A phenylalanine on a β-strand is the most distinctive residue of this site, lying between a serine-bearing loop and a patch of aliphatic side chains. The target is an SCP2 domain-containing protein from Flavobacterium, and the binder is an 87-residue minibinder.

Target sequence: MSKASEIKAAIKAIVDADPNYPMNVVVQSIEGETCTVKFASGFITSDVRLNATVTDGEDYLLLTPLEGSDVTILSIDGTLSNLVVIKIDQLKKFEFFQSGLKVAFDSEDKKVQIKNEAVNLKDLFSGFADIIKILKVGVLAPNAPSSTVTPDVLTAVEQLEAKINQLLK

Starting binder: MSKRKKRKIIDVERFQKIAEKPDDIQQFIYEIILAINDLLDRIEELEEEDDEDAEEEIEELEKKLAILLELLAKLIEMKKKQEEEEQ

The predicted pose of the binder on its target:
């Protein structure tokens, strides 16, 4: 047995005596479904997992912490080689995907996404606004054909679309 | 080759300073263990590369490893004392 293997075996015995102890660390950077964290000593470790669900599945819940904020991590299997985030002090992004339903909140663009395989909620509101833009009314008068919405209504609909675009994506 | 393992910088002097009065002894023990495992993994990689420059780096890493192992032993003893006093 090599010297390194003997040291690793002794360390494993120490960890096994008090497994799953949570650690408070600072998020240094985000790498998609993992993050890099920094300890008080300046030591940096990467590949700390962010997924709240199975990472290799199509369905997931991903909570992305704000860089520079505190998180609590631990090793699920007590080995210190498989670290996960279990508590996030400041959340940057929330992403949920389950059976074709997507829900996401993003604090950087300040927008919300809600969609399934068939429709996006933004598209539903945009479609409603488009229907109003082409709305016609019938008039029962000898010389009054059908008319479109007034310019004031069109302006109000366009202002509503702008507000929709500020929130939904 | 697009993915290069980032070299971790281990500041053993900062570890030594924190070890004098750690805020959370058990968390710091785990922090030291993570750093030791990182050094061991790096040494094993360098030994497999069969490279003359790697032998110099291995020697430097082994010096850091010895310091961290000594700190780990000290901290384990500090934790035992803390637990006895809390009984």
């Amino acid at each position: 047995m090599s010297k390194a293997s003997e040291i690793k075996a002794a360390i494993k015995a120490i960890v096994d005596a008090d497994p799953n102890y949570p650690m408070n660390v600072v998020v240094q950077s985000i790498e998609g479904e993992t993050c890099t964290v920094k300890f008080a000593s300046g030591f940096i470790t990467s590949d700390v997992r962010l997924n709240a669900t199975v990472t290799d599945g199509e369905d997931y819940l991903l909570l992305t912490p704000l860089e520079g904020s505190d998180v609590t991590i631990l090793s699920i299997d007590g080995t210190l080689s498989n670290l996960v985030v279990i508590k996030i002090d400041q959340l940057k992004k929330f992403e949920f995907f389950q059976s074709g339903l997507k829900v996401a909140f993003d604090s950087e663009d300040k927008k919300v996404q809600i969609k399934n395989e068939a429709v996006n909620l933004k598209d539903l509101f945009s479609g409603f606004a488009d229907i109003i833009k082409i709305l016609k009314v019938g008039v029962l008068a000898p010389n009054a054909p059908s008319s479109t919405v007034t310019p004031d209504v069109l302006t109000a609909v366009e202002q509503l679309e702008a507000k929709i675009n500020q929130l939904l994506k | 080759m697009s993915k290069r393992k980032k070299r971790k910088i281990i500041d053993v002097e900062r570890f030594q300073k924190i070890a004098e009065k750690p805020d959370d002894i058990q968390q710091f023990i785990y922090e030291i263990i993570l750093a030791i495992n990182d050094l061991l993994d790096r040494i094993e990689e360098l030994e497999e590369e069969d490279d003359e420059d790697a032998e110099e780096e291995i020697e430097e890493l082994e010096k850091k490893l010895a310091i961290l192992l000594e700190l780990l032993a000290k901290l384990i003893e500090m934790k035992k004392k803390q637990e006895e006093e809390e009984q």

All structures and outcomes here are computed, not measured. Each step mutates the incumbent, the best design so far.

## Step 1: F15H, D24V

Binder F15, in helix 1, rests against target S41 and F43, while loop residue D24 hydrogen-bonds to target Y21. Swapping in F15H and D24V is predicted to leave a far weaker binder. No reliable pose emerges, so the cost of either lost interaction is unclear.

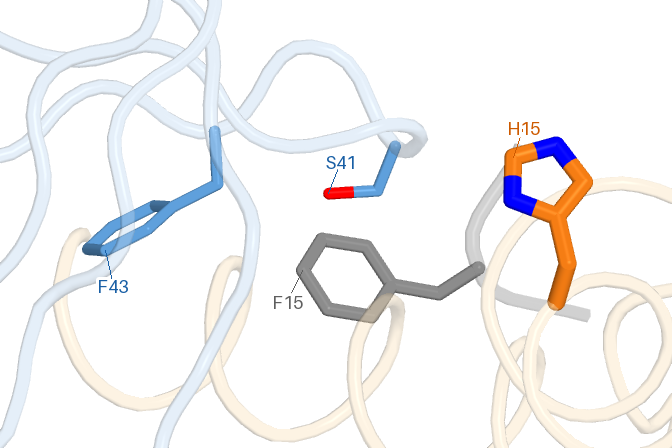
F15H beside target S41 and F43, overlaid on the earlier pose, with the old side chain gray, the new one orange and target residues blue. Dashes in these pictures mark polar contacts in a single prediction; the description keeps to bonds found in a majority of the models.

## Step 2: F15E, D41N

F15 is replaced again, along with helix 2 residue D41, which forms a salt bridge with target K8. Bearing both mutations, the binder is expected to bind less strongly. E15 hydrogen-bonds to target S41 but leaves F43, and N41 hardly reaches the lysine. One hydrogen bond probably cannot repay the lost aromatic packing and charge pair.

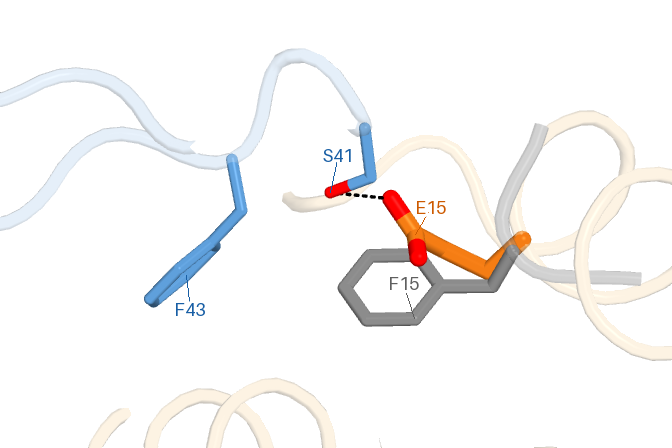
F15E with target S41 and F43.

## Step 3: R7Y, I18A, L34I

Binder R7 has no lasting contact, I18 touches target A40 and S41, and L34, in helix 2, sits among target M23, F39, F43, L80 and L83. The predicted interface is better, and all three mutations are kept. Y7 stays free and A18 only grazes the target, but I34 adds target T45 to its neighbours, and binder K5 gains hydrogen bonds to target T45 and S46. Isoleucine may fit this hydrophobic pocket better, though its effect is not isolated.

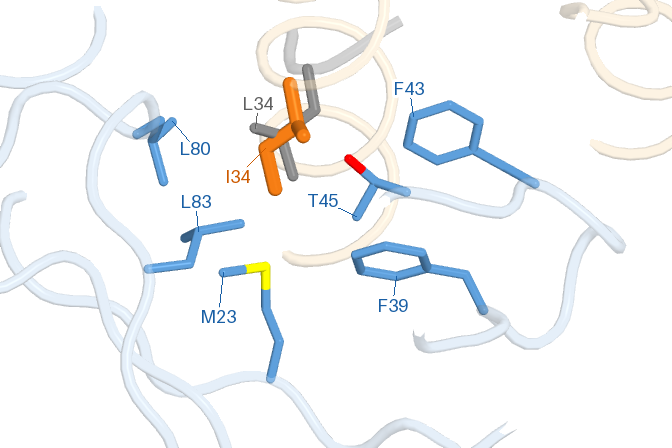
L34I among target M23, F39, F43, T45, L80 and L83.

## Step 4: K5E, I36V

Binder K5 contacts target T45, S46 and D47, and I36 leans on target I11. With K5E and I36V, the modelled association deteriorates sharply. V36 retains its contact, but E5 disengages and binder K6 loses a backbone hydrogen bond to target S46. Repulsion between the glutamate and target D47 is a plausible cause.

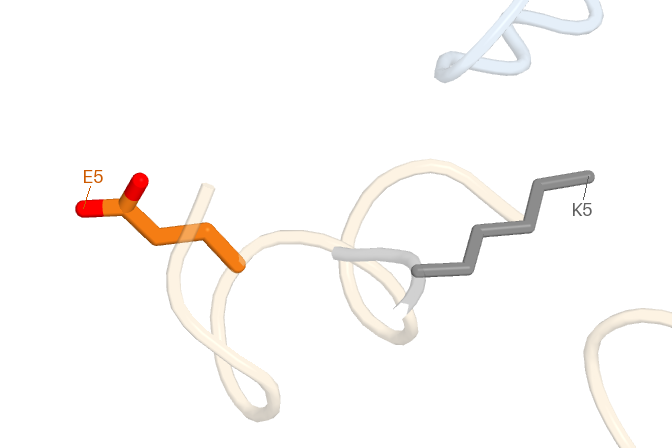
K5E, with the old binder overlaid on the new pose and no target residue near enough to draw.

## Step 5: K8P, R14V

Binder K8, in the N-terminal loop, touches target I44, and R14 lies against target S41 and G42. There is reason to expect that this pair weakens binding. P8 keeps its contact, V14 only brushes target S41, and binder K5 loses its hydrogen bonds. The loop may settle less favorably against the target.

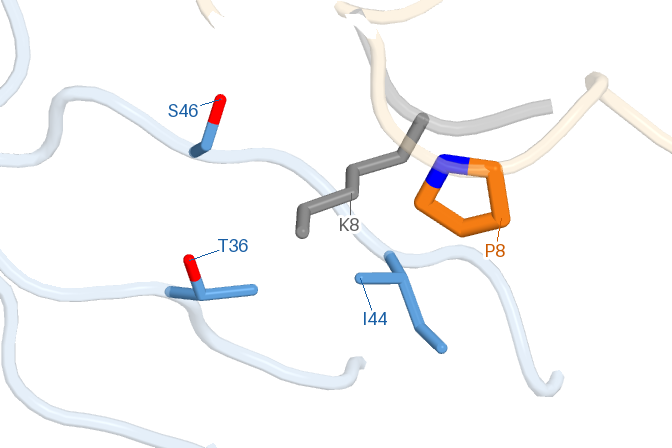
K8P near target T36, I44 and S46.

## Step 6: R14V, F28L, E47K

Binder R14 still lies on target S41 and G42, F28 grazes S41, and E47 has no stable partner. Swapping in these mutations gives a stronger predicted binder, the new incumbent. V14 preserves the arginine's packing, while L28 and K47 add no contacts. Binder K5 again loses its hydrogen bonds, so they appear dispensable, and the contacts do not explain the gain.

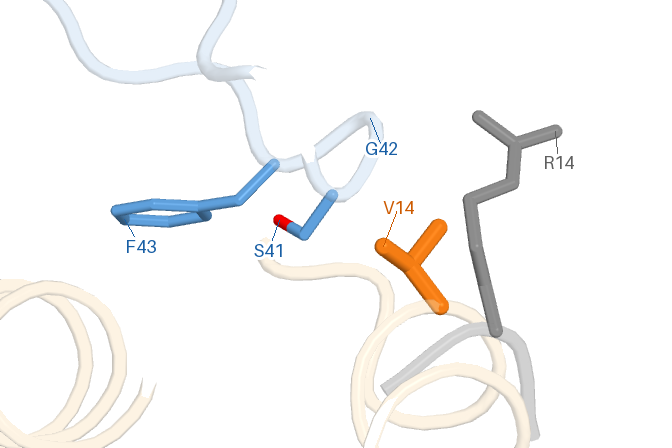
R14V beside target S41, G42 and F43.

## Step 7: L28M, N37Q, I76L

Binder L28 grazes target S41, and I76, in helix 3, touches target I14. N37 hydrogen-bonds to target S81 and the backbone of T79 and L80. Bearing these mutations, the binder is predicted to bind less strongly. M28 packs more closely and L76 keeps its partner. Q37 reaches target I11 and retains the backbone bonds but loses S81, suggesting that the shorter amide suits this loop.

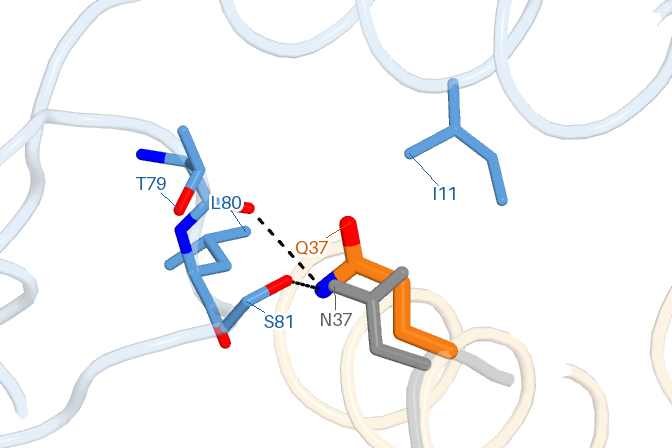
N37Q with target I11, T79, L80 and S81.

## Step 8: I32V, R42E, I76L

Binder I32 and R42 make no lasting target contact, and I76 touches target I14. The computed interface is about equal to that of the incumbent, which stays. V32 and E42 remain unengaged, and L76 still meets I14. This apparent tolerance points to N37Q or L28M as the liability in step 7.

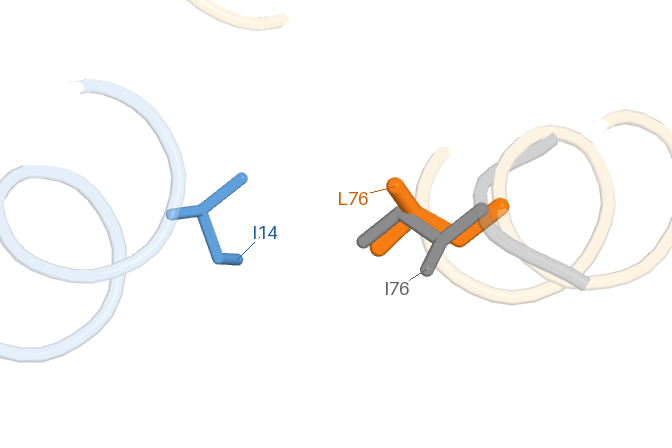
I76L against target I14.

## Step 9: Y30A, E31R, E44S

Binder Y30 hydrogen-bonds to the backbone of target P19 and lies against Y21 and L80. E31 touches target F39 and hydrogen-bonds to S41, while E44 is free. With these mutations, the predicted association deteriorates greatly. No dependable pose remains, probably because two adjacent anchors on helix 2 change at once.

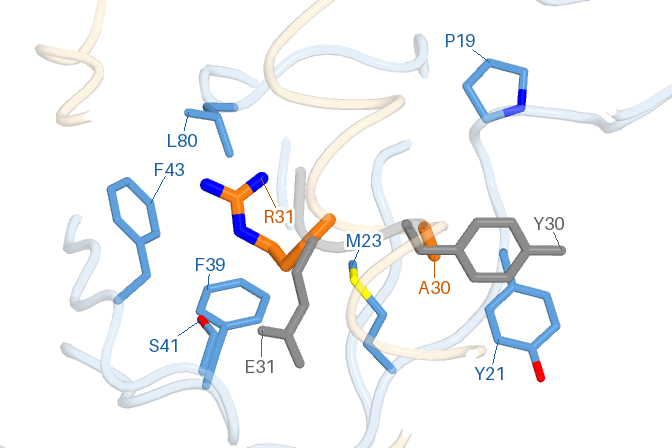
E31R and Y30A near target P19, Y21, F39, S41 and L80.

## Step 10: V14M, F15L, I34A

Binder V14 touches target S41 and G42, F15 touches target F43, and I34 fills the hydrophobic pocket. There is reason to expect weaker binding from this set. M14 reaches F43, but L15 leaves it, A34 contacts only target T79 and L80, and the pose shifts. Alanine is probably too small for the pocket.

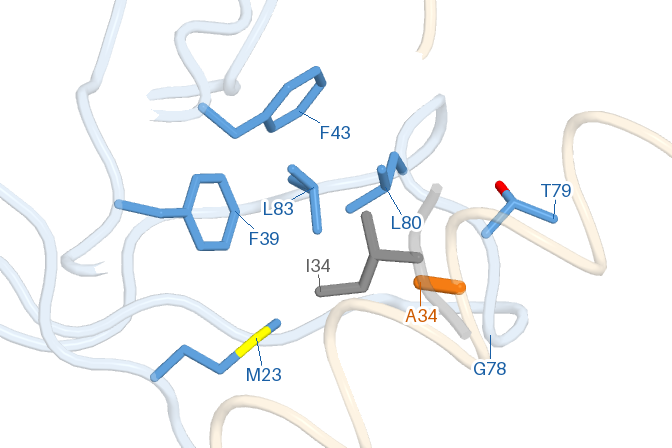
I34A with target M23, F39, F43, T79, L80 and L83.

## Step 11: Y7K, Q26K, L72Y

Binder Y7 and L72 have no steady partners, and Q26 rests on target Y21. Swapping in these three leaves a much weaker predicted binder. K7 hydrogen-bonds to target S81, K26 stays on Y21, and Y72 reaches target I14. The pose moves, however, separating binder Y30 and I33 from target L80, and binder I34 from target F43. The new peripheral contacts may come at the expense of central ones.

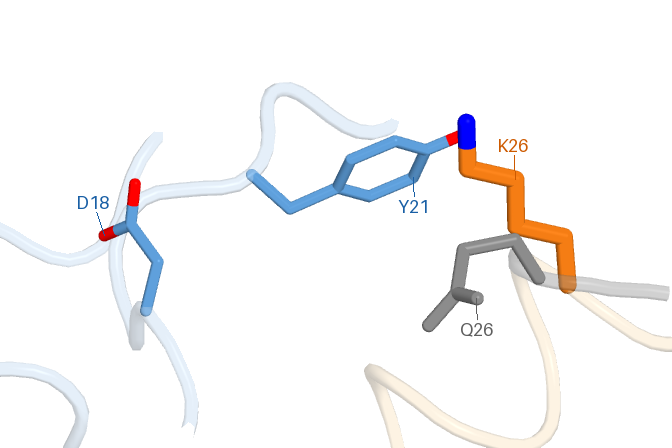
Q26K near target D18 and Y21.

## Step 12: E31N, I33Y, I76V

Binder E31 contacts target F39 and S41, I33 touches target I11, V15 and L80, and I76 meets target I14. Bearing these mutations, the binder has roughly unchanged predicted strength, and the incumbent stands. N31 and V76 keep their partners, while Y33 loses L80. The pose shifts and sheds central contacts much as in step 11, but new hydrogen bonds from the binder's N-terminal loop to target S46 and S81 may compensate.

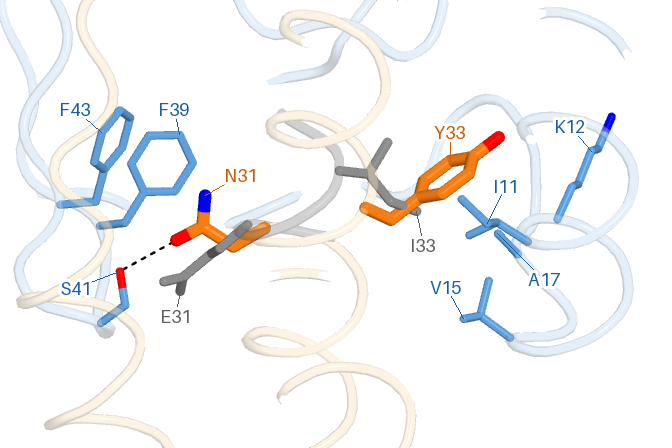
E31N and I33Y with target I11, V15, F39, S41 and F43.

## Step 13: I34T, A35E

Binder I34 occupies the pocket, and A35 sits against target F43. The predicted interface is far worse than the incumbent's. In a shifted pose, T34 contacts only target L80, hydrogen-bonding to its backbone, while E35 and binder F15 both lack contact with F43. Polar side chains probably suit this nonpolar surface poorly.

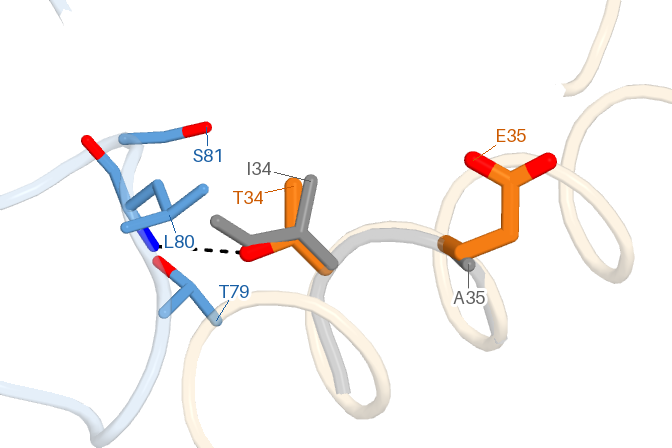
I34T and A35E near target T79, L80 and S81, with the old binder overlaid on the new pose.

## Step 14: K8P, L68A

Binder K8 now only skims target T45 and S46, and L68, in helix 3, has no lasting contact. With K8P and L68A, the modelled association improves, and both are kept. P8 grazes S46, A68 stays free, and binder F15 replaces V14 against target S41. These small changes do not explain the gain, and the contrast with step 5 suggests that the proline's effect depends on context.

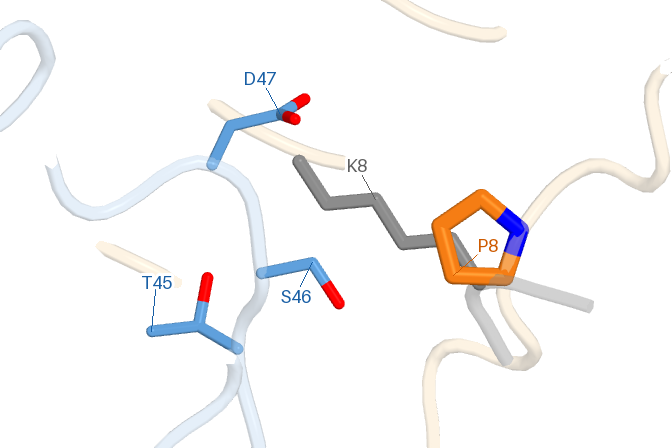
K8P near target T45, S46 and D47.

## Step 15: P8F, F15N, D38R

Binder P8 grazes target S46, F15 rests on target S41 and F43, and D38 hydrogen-bonds to target T45. There is reason to expect far weaker binding from these mutations. F8 disengages and N15 retains only F43. R38 adds backbone hydrogen bonds to target S46, D47 and S81, but binder I34 loses target F39, and Q27 loses target M23. The added polar bonds apparently cannot offset poorer packing.

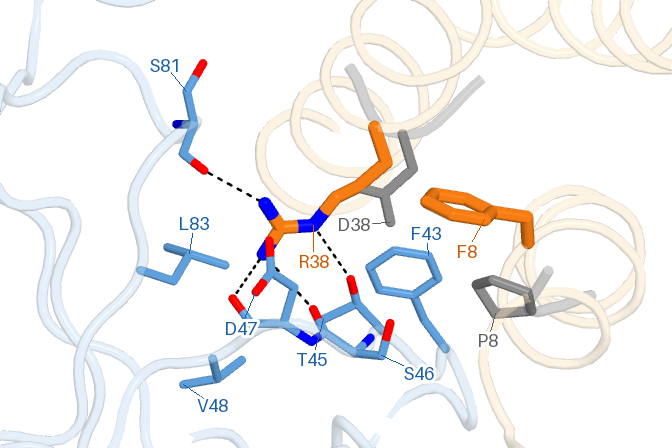
D38R and P8F with target F43, T45, S46, D47 and S81.

## The final design

The best design comes from step 14 and carries R7Y, K8P, R14V, I18A, F28L, L34I, E47K and L68A. Its interface is confidently modelled, and its predicted binding is far better than that of the starting binder.

Final binder: MSKRKKYPIIDVEVFQKAAEKPDDIQQLIYEIIIAINDLLDRIEELKEEDDEDAEEEIEELEKKLAIALELLAKLIEMKKKQEEEEQ

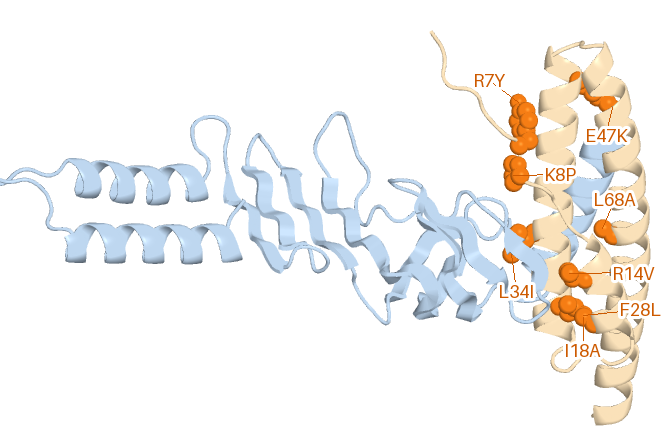
The final complex, with the target pale blue, the binder pale orange and mutated side chains as orange spheres.

## What the target wants

The predictions favor a hydrophobic centre on binder helix 2, with isoleucine at 34 among target M23, F39, F43, L80 and L83. Alanine at 35 and phenylalanine at 15 cover target F43. Every variant replacing F15 fares worse, although each carries other mutations too.

Around this centre, the models favor binder Y30 against target Y21 and L80, N37 bonded to the target's T79–S81 loop, and a hydrogen-bonding side chain at 31 facing target S41. Binder I33, I36, L40, L69 and I76 cover the target's helix, with position 76 apparently accepting several aliphatic residues.

The predictions disfavor small or polar residues at binder position 34, acidic ones at 5 and 35, and peripheral contacts gained at the cost of central packing.